The target is the Restriction system protein Mrr-like N-terminal domain-containing protein from Candidatus Bathyarchaeota archaeon.

Target sequence, possibly a single domain: MEKRTTKPEYIEPLLNTLKKLGKTEEETLYEQTYKTIKTKLYPSDRAILPNGEPRWRYQMQHMLDGLVESGKIIKKEGKIWVNENQRS

Starting nanobody, numbered sequentially along the chain: DVQLVESGGGLVNPGGSLRLSCAASGRTVSDYAMGWFRQAPGKEREFVVAIFPEGITLDAVSLEGRFTISRDNAKNTVYLQINSLRPEDTAVYYCASEGDDETSGGIGQSAMDYWGQGTLVTVSS

This is the structural model for those sequences.
């Protein structure tokens, strides 16, 4: 199995990027996060999955969904931002 | 065939603690994301806590750190430690495991393909 970035490794880059951006849209978050980590990605992270997306983007989408379900990120009306009301 | 069996539910007093168990078969719990969800009467099922294969955990902010996931790889079992129990914690608690398909998976409710039958926790009022 080729080495690849694991799902939880996307958490901090996503959160750090969203904190810098403030309220934004998902596509902006994925693109800006990618720019911060692209030199650390493995070739397997760039593979195109059957749905037509690169693996890194798909993994970010799944991790964002989990961060929203946990309440660490708020998603409302097409916008997303970090939940500042968390004790941690 | 993946099977998840929860146990450890019961009646507890407010302020008490309880540990739930999820015995897994058909997959190794340390190789997949595992999670706990709950469904209170009349409410939608909600995320509680999850653990990734790497050991990193993510818990629901609204639960204020009272819920901790752990695992015992030798027993192929995942645990939920619930502390400072409150009447609103009354719910059926479900163990779940992410899907196998690369185009599915993760820790969100829709990404979990394997679910246990649930175990009821009742916190007396």
């Amino acid at each position: 199995m080729e080495k690849r970035t694991t799902k939880p490794e996307y958490i901090e880059p996503l959160l750090n990027t969203l904190k810098k951006l403030g309220k934004t849209e998902e596509e902006t978050l994925y693109e800006q996060t990618y720019k911060t980590i692209k030199t650390k990605l493995y070739p397997s992270d760039r593979a195109i999955l059957p749905n037509g997306e690169p693996r890194w983007r798909y993994q970010m989408q799944h991790m964002l969904d989990g961060l929203v379900e946990s309440g660490k990120i708020i998603k409302k009306e097409g916008k997303i931002w970090v939940n500042e009301n968390q004790r941690s | 065939d993946v099977q998840l069996v929860e146990s450890g539910g019961g009646l507890v007093n407010p302020g008490g603690s309880l540990r739930l168990s999820c015995a897994a078969s058909g997959r190794t719990v340390s190789d997949y994301a595992m999670g706990w969800f709950r469904q209170a009467p009349g409410k939608e099922r909600e995320f509680v806590v999850a653990i990734f294969p790497e050991g990193i955990t993510l818990d629901a902010v609204s639960l204020e750190g009272r819920f901790t996931i752990s695992r015992d790889n030798a027993k192929n079992t995942v645990y939920l430690q619930i502390n400072s129990l409150r009447p609103e914690d009354t719910a059926v608690y479900y163990c779940a495991s992410e899907g196998d398909d690369e185009t599915s998976g993760g820790i969100g409710q829709s990404a979990m393909d394997y679910w246990g039958q649930g175990t009821l926790v009742t916190v007396s009022s």

All structures and binding changes here were computed, and none was confirmed by measurement.

Following L58Y+E102M, the complex showed greatly impaired predicted binding. In the binder, L58 of CDR2 had rested against target L67, S70 and K72, while E102 of CDR3 formed salt bridges with target R4 and R55. The mutant could not be placed reliably. Tyrosine may have crowded its site, and methionine could not pair with arginine, so either might have been responsible.

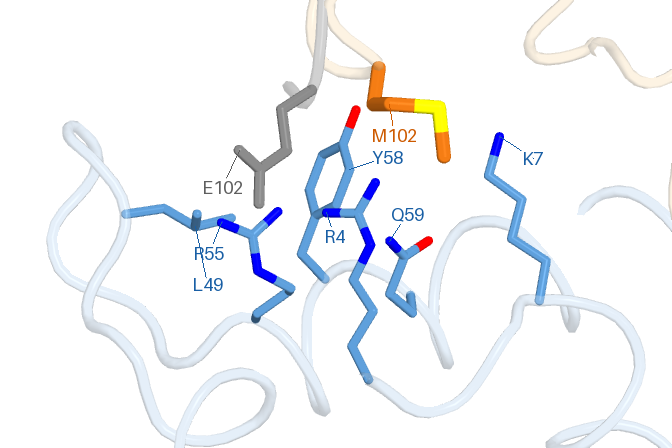
E102M near target R4, R55 and Y58, with the old side chain gray, the new one orange and target residues blue. Dashes in these pictures mark polar contacts in a single prediction; the description keeps to bonds found in a majority of the models.

With T103L+I107T in CDR3, predicted binding went up, and this became the working design. Leucine kept threonine's packing and backbone hydrogen bond with target Y58, and leaned on target L49 instead of P50, plausibly a better hydrophobic match. T107 only grazed target G66, where isoleucine had packed. Neither edit was tested alone.

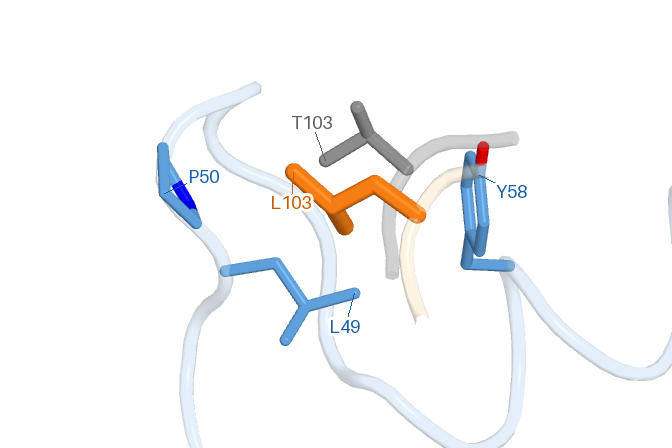
T103L beside target L49, P50 and Y58.

E54W+E102Q worsened predicted binding severely, leaving no trustworthy model of the complex. E54 in CDR2 had hydrogen bonded to target T6, which bulky tryptophan might not manage. Glutamine kept roughly the shape of E102 but lacked its charge, again suggesting that target R4 and R55 favored an acid.

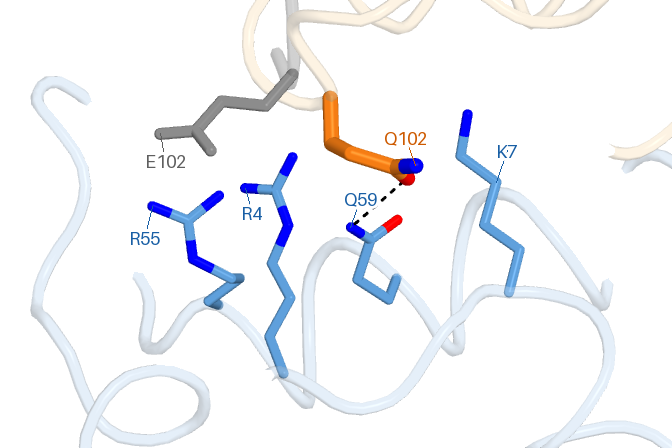
E102Q near target R4 and R55.

Introduced into CDR3, E98Q+G108L gave a much improved predicted affinity, and both edits joined the working design. Q98 gave up a salt bridge to target K7 and found no lasting partner. Where glycine had only brushed target G66 and E69, L108 packed against both and made a backbone hydrogen bond to E69, probably covering exposed helix surface. Binder D59 also gained a salt bridge to target K72, while binder F52 lost contact with target M63.

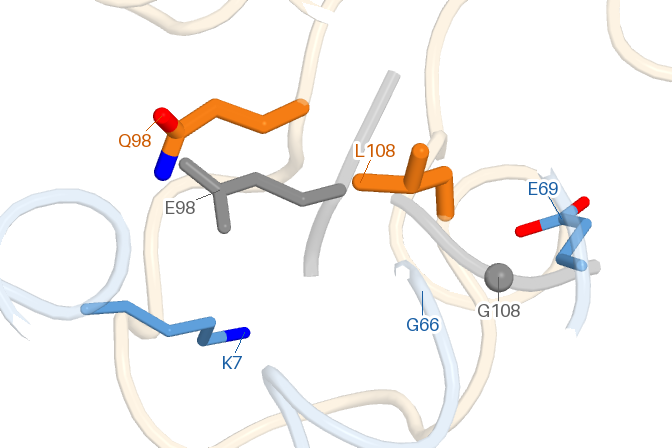
G108L and E98Q with target K7, G66 and E69.

Following E102D+T107V, predicted binding was impaired. Aspartate still paired with target R4 and R55, but position 107 moved from target E69 to H62 and M63. The backbones of binder S104 and G106 bonded to target K7, and binder L108 lost its bond to E69. The shorter acid or the valine may have pulled CDR3 out of position.

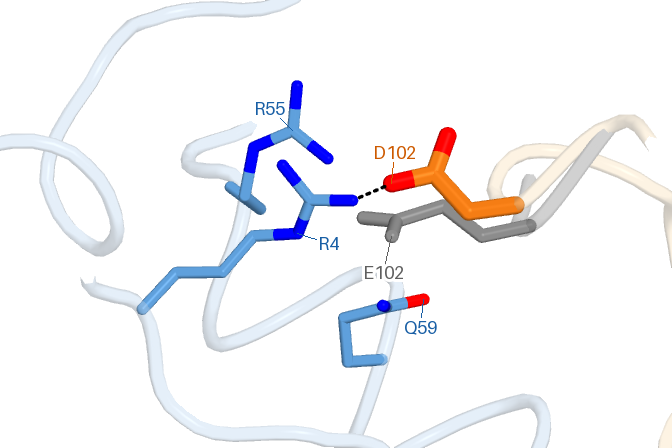
E102D with target R4, R55 and Q59.

With D59R+E102W, predicted binding went down sharply, and no dependable pose emerged. Both edits removed an acid from a salt bridge. Arginine in CDR2 would have faced the like charge of target K72, and tryptophan offered target R4 and R55 bulk without a countercharge.

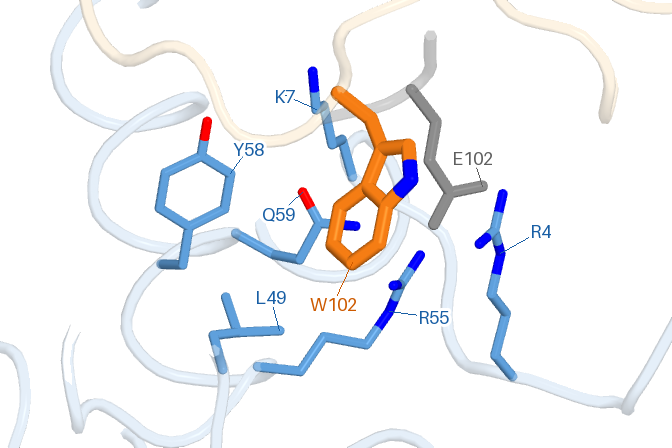
E102W near target R4, R55 and Y58.

E54D+S104M made predicted binding much worse. The shorter D54 lost the hydrogen bond to target T6, and M104 in CDR3 merely skimmed target K7, Y58 and H62. The backbone bond to H62 passed from binder G105 to G106, and binder L108 stopped packing against target E69. Lost reach at 54 or a displaced CDR3 could explain the drop.

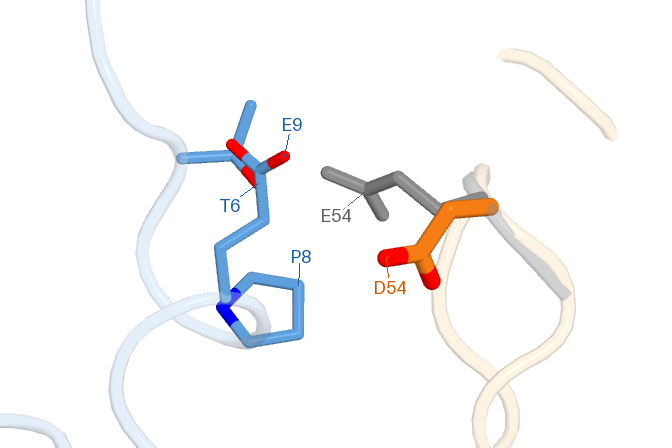
E54D beside target T6, P8 and E9.

L58Q+Q109Y gave a badly compromised predicted affinity, with no credible placement on the target. Q109 in CDR3 had bonded to target E69 through its backbone, which tyrosine could in principle also do. A polar amide replacing leucine against target L67 seemed the likelier problem, though the pairing left that open.

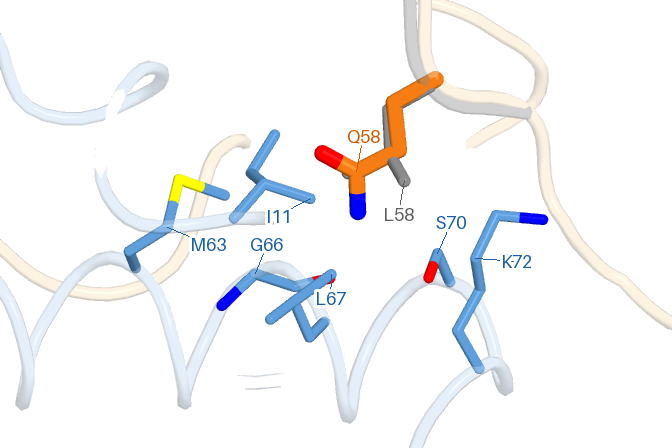
L58Q laid onto the working design's pose, near target L67, S70 and K72.

Following D59P+Q109M, predicted binding was essentially unchanged, and the working design stayed as it was. Proline gave up the salt bridge to target K72, while methionine kept the backbone bond to target E69. Binder F52 regained target M63, and binder G106 bonded to target H62. Unless these gains masked a loss, the D59 salt bridge was dispensable.

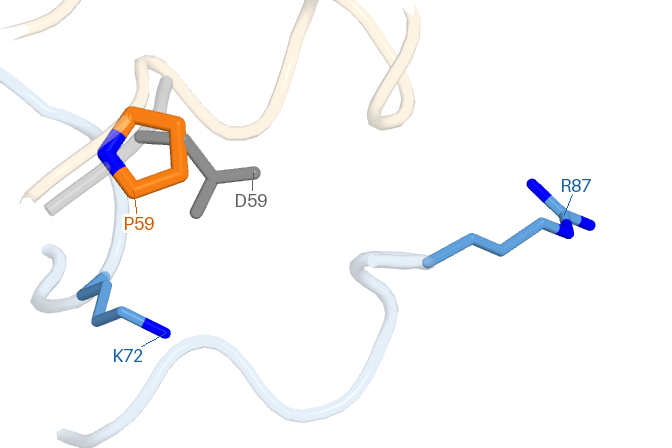
D59P with target K72 and R87.

With L108N alone, predicted binding fell steeply. Asparagine still touched target E69 but lost the backbone bond to it and the packing on target G66. Binder G105 also switched its backbone bond from target H62 to K7. Since the side chains are similar in size, leucine's hydrophobic character probably mattered: a helix glycine leaves a shallow patch that a nonpolar group can cover.

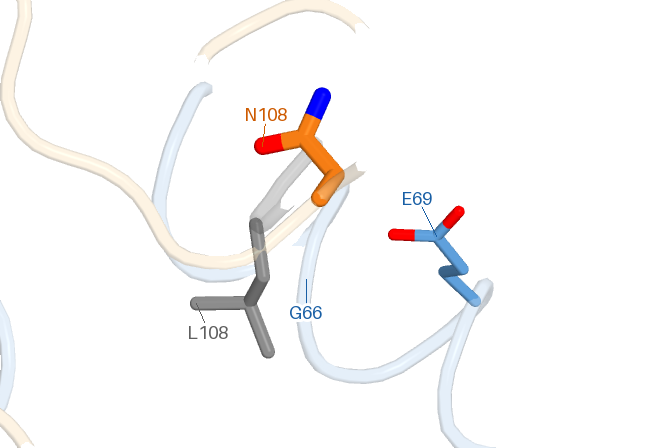
L108N against target G66 and E69.

F52M+L103F worsened predicted binding greatly, and the complex could not be modelled with confidence. F52 in CDR2 had lain against target P8, a common pairing of aromatic ring and proline that methionine would lose. Phenylalanine at 103 might also have fitted poorly beside target Y58.

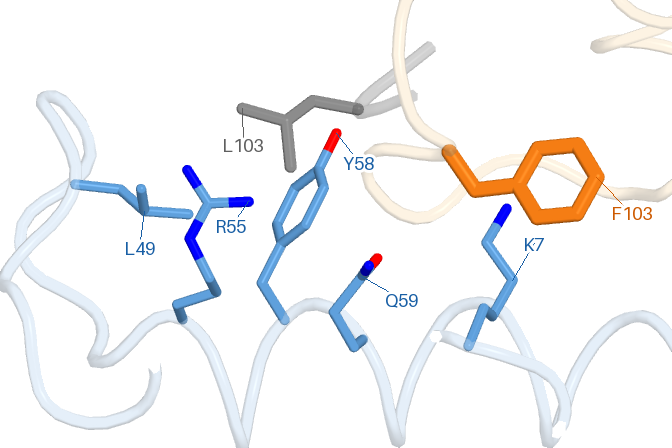
L103F laid onto the working design's pose, near target L49, R55 and Y58.

L103Y+G105S gave a compromised predicted affinity. Tyrosine kept the contacts with target Y58 and added packing and a hydrogen bond with target R55, so a ring could be accommodated there. S105, however, lost glycine's backbone bond to target H62, which passed to binder G106. The loop may have needed glycine's flexibility at 105.

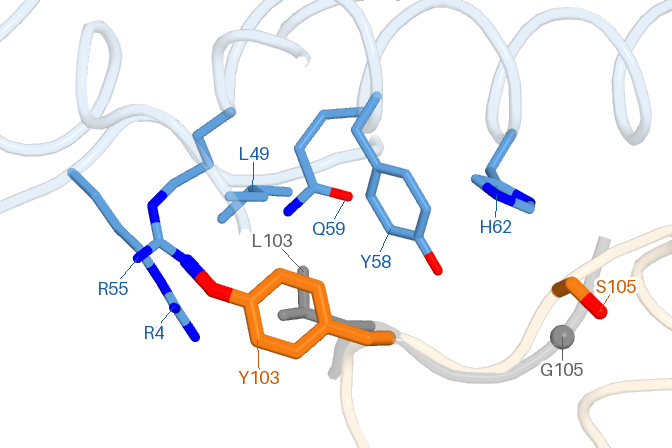
L103Y and G105S near target R55, Y58 and H62.

Following G105F, predicted binding was impaired. Phenylalanine packed against target Y58 and Q61, and binder S104 gained a backbone bond to Y58, but the bond to target H62 went, as did binder L108's packing on target E69. As with serine, a side chain here seemed to disturb the loop's fit.

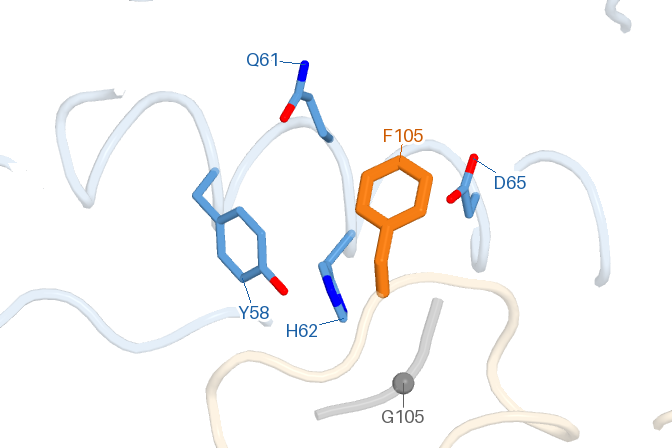
G105F among target Y58, Q61, H62 and D65.

With D59W+E102D, predicted binding went down. Tryptophan lay against target K72 in place of the salt bridge, while binder L58 lost target L67 and binder G105 lost its bond to target H62. Aspartate held target R4 and R55 and added a backbone bond to target Q59. Both D102 mutants had now fared worse, hinting that length mattered, although each carried another edit.

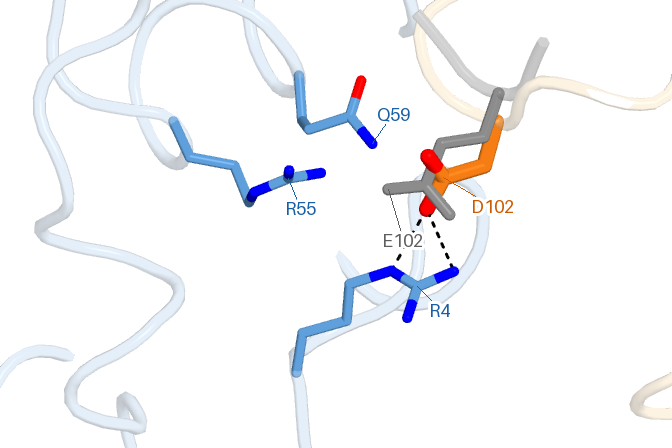
E102D beside target R4, R55 and Q59.

T107V+L108G worsened predicted binding considerably. V107 made no persistent contact, where threonine had touched target E69. Glycine at 108 gave up the packing on target G66 and the backbone bond to E69, and binder G105 let go of target H62. Together with L108N, this pointed to leucine as an anchor.

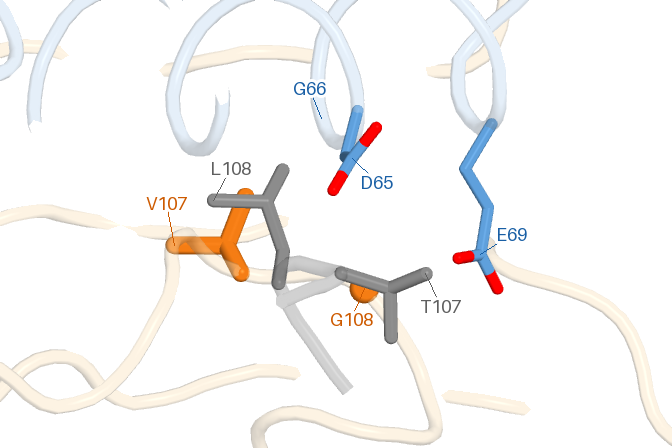
L108G and T107V near target D65, G66 and E69.

Introduced alone, Q109S left predicted affinity about the same and was not kept. Serine preserved the backbone bond to target E69 and added a side-chain hydrogen bond to it, while binder L108 lost its packing there. As with methionine, the backbone seemed to be what counted at 109.

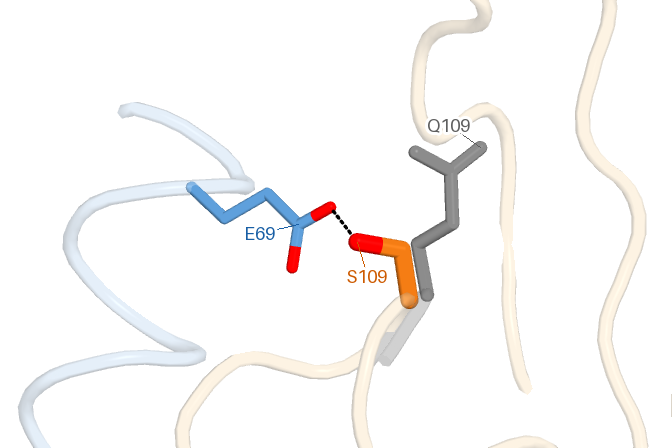
Q109S beside target E69.

Following L58S+G106Y, predicted binding was severely impaired, with no reliable pose. Small, polar serine would have left target L67 poorly covered. G106 in CDR3 had sat lightly against target H62, D65 and G66, where tyrosine may have been too large. The two effects could not be separated.

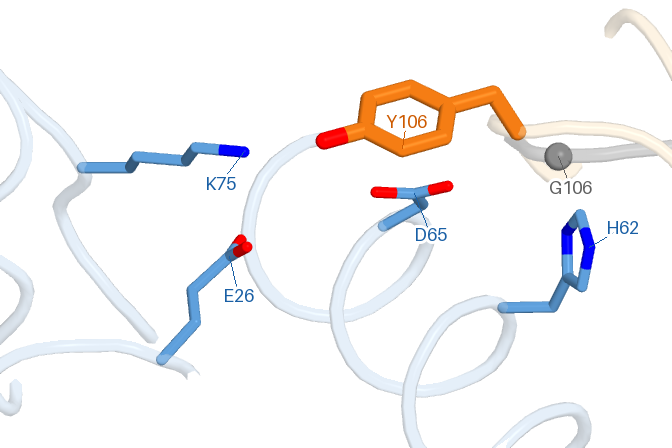
G106Y laid onto the working design's pose, near target H62 and D65.

With G106S alone, predicted binding went up, and the edit entered the working design. Serine packed against target H62 and D65 and hydrogen bonded to D65, suggesting that a small hydroxyl group suited this gap. Binder E102 gained packing on target L49 and a backbone bond to target Y58, while binder L103 lost its own bond to Y58 but reached target P50.

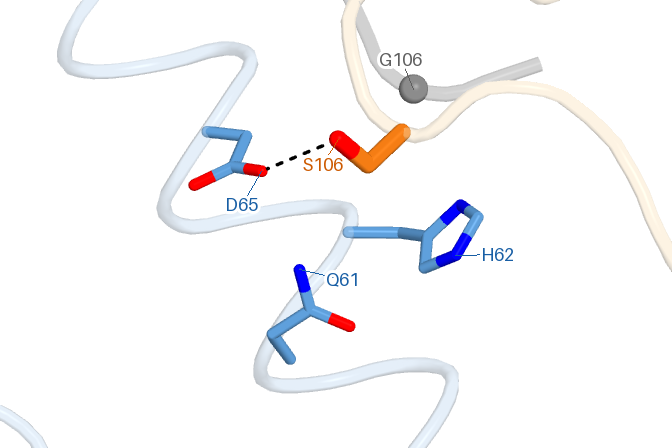
G106S with target Q61, H62 and D65.

The best design overall carried E98Q+T103L+G106S+I107T+G108L. It had a confidently modelled interface and was predicted to bind far better than the starting nanobody.

Final sequence: DVQLVESGGGLVNPGGSLRLSCAASGRTVSDYAMGWFRQAPGKEREFVVAIFPEGITLDAVSLEGRFTISRDNAKNTVYLQINSLRPEDTAVYYCASQGDDELSGSTLQSAMDYWGQGTLVTVSS

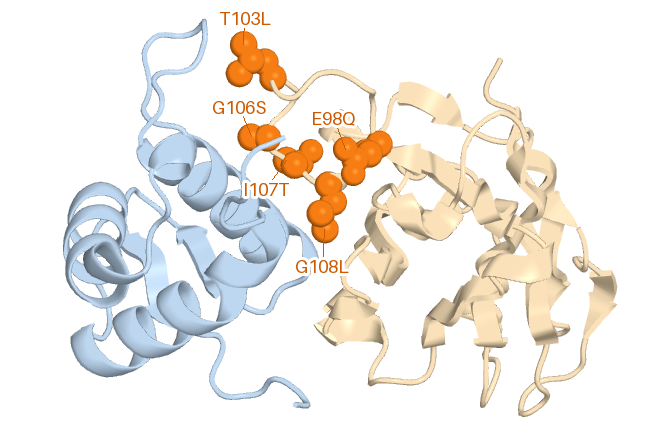
The final complex, with the target pale blue, the binder pale orange and side chains that differ from the start as orange spheres.

The predictions favored a CDR3 fitted closely along the target helix from R55 to E69. Single edits gave the clearest evidence: hydrophobic leucine at binder 108 over target G66 and E69, small serine at 106 bonding to target D65, and glycine at 105 with its backbone bonded to target H62. Paired edits supported glutamate at 102 facing target R4 and R55, and leucine at 103 against target L49, P50 and Y58.

In CDR2, the favored design kept L58 against target L67, F52 and I56 against target P8, and E54 reaching target T6, though none was changed alone. Framework F47 and V61, never edited, supported the interface around target S70. Position 109 tolerated methionine and serine, and the salt bridges from binder 59 and 98 appeared expendable.

The predictions argued against neutralizing or shortening the acid at 102, replacing L58, making 108 polar or tiny, and adding a side chain at 105. Every mutant that introduced an aromatic residue also fared worse, even when the ring made new contacts, although most of those carried a second edit.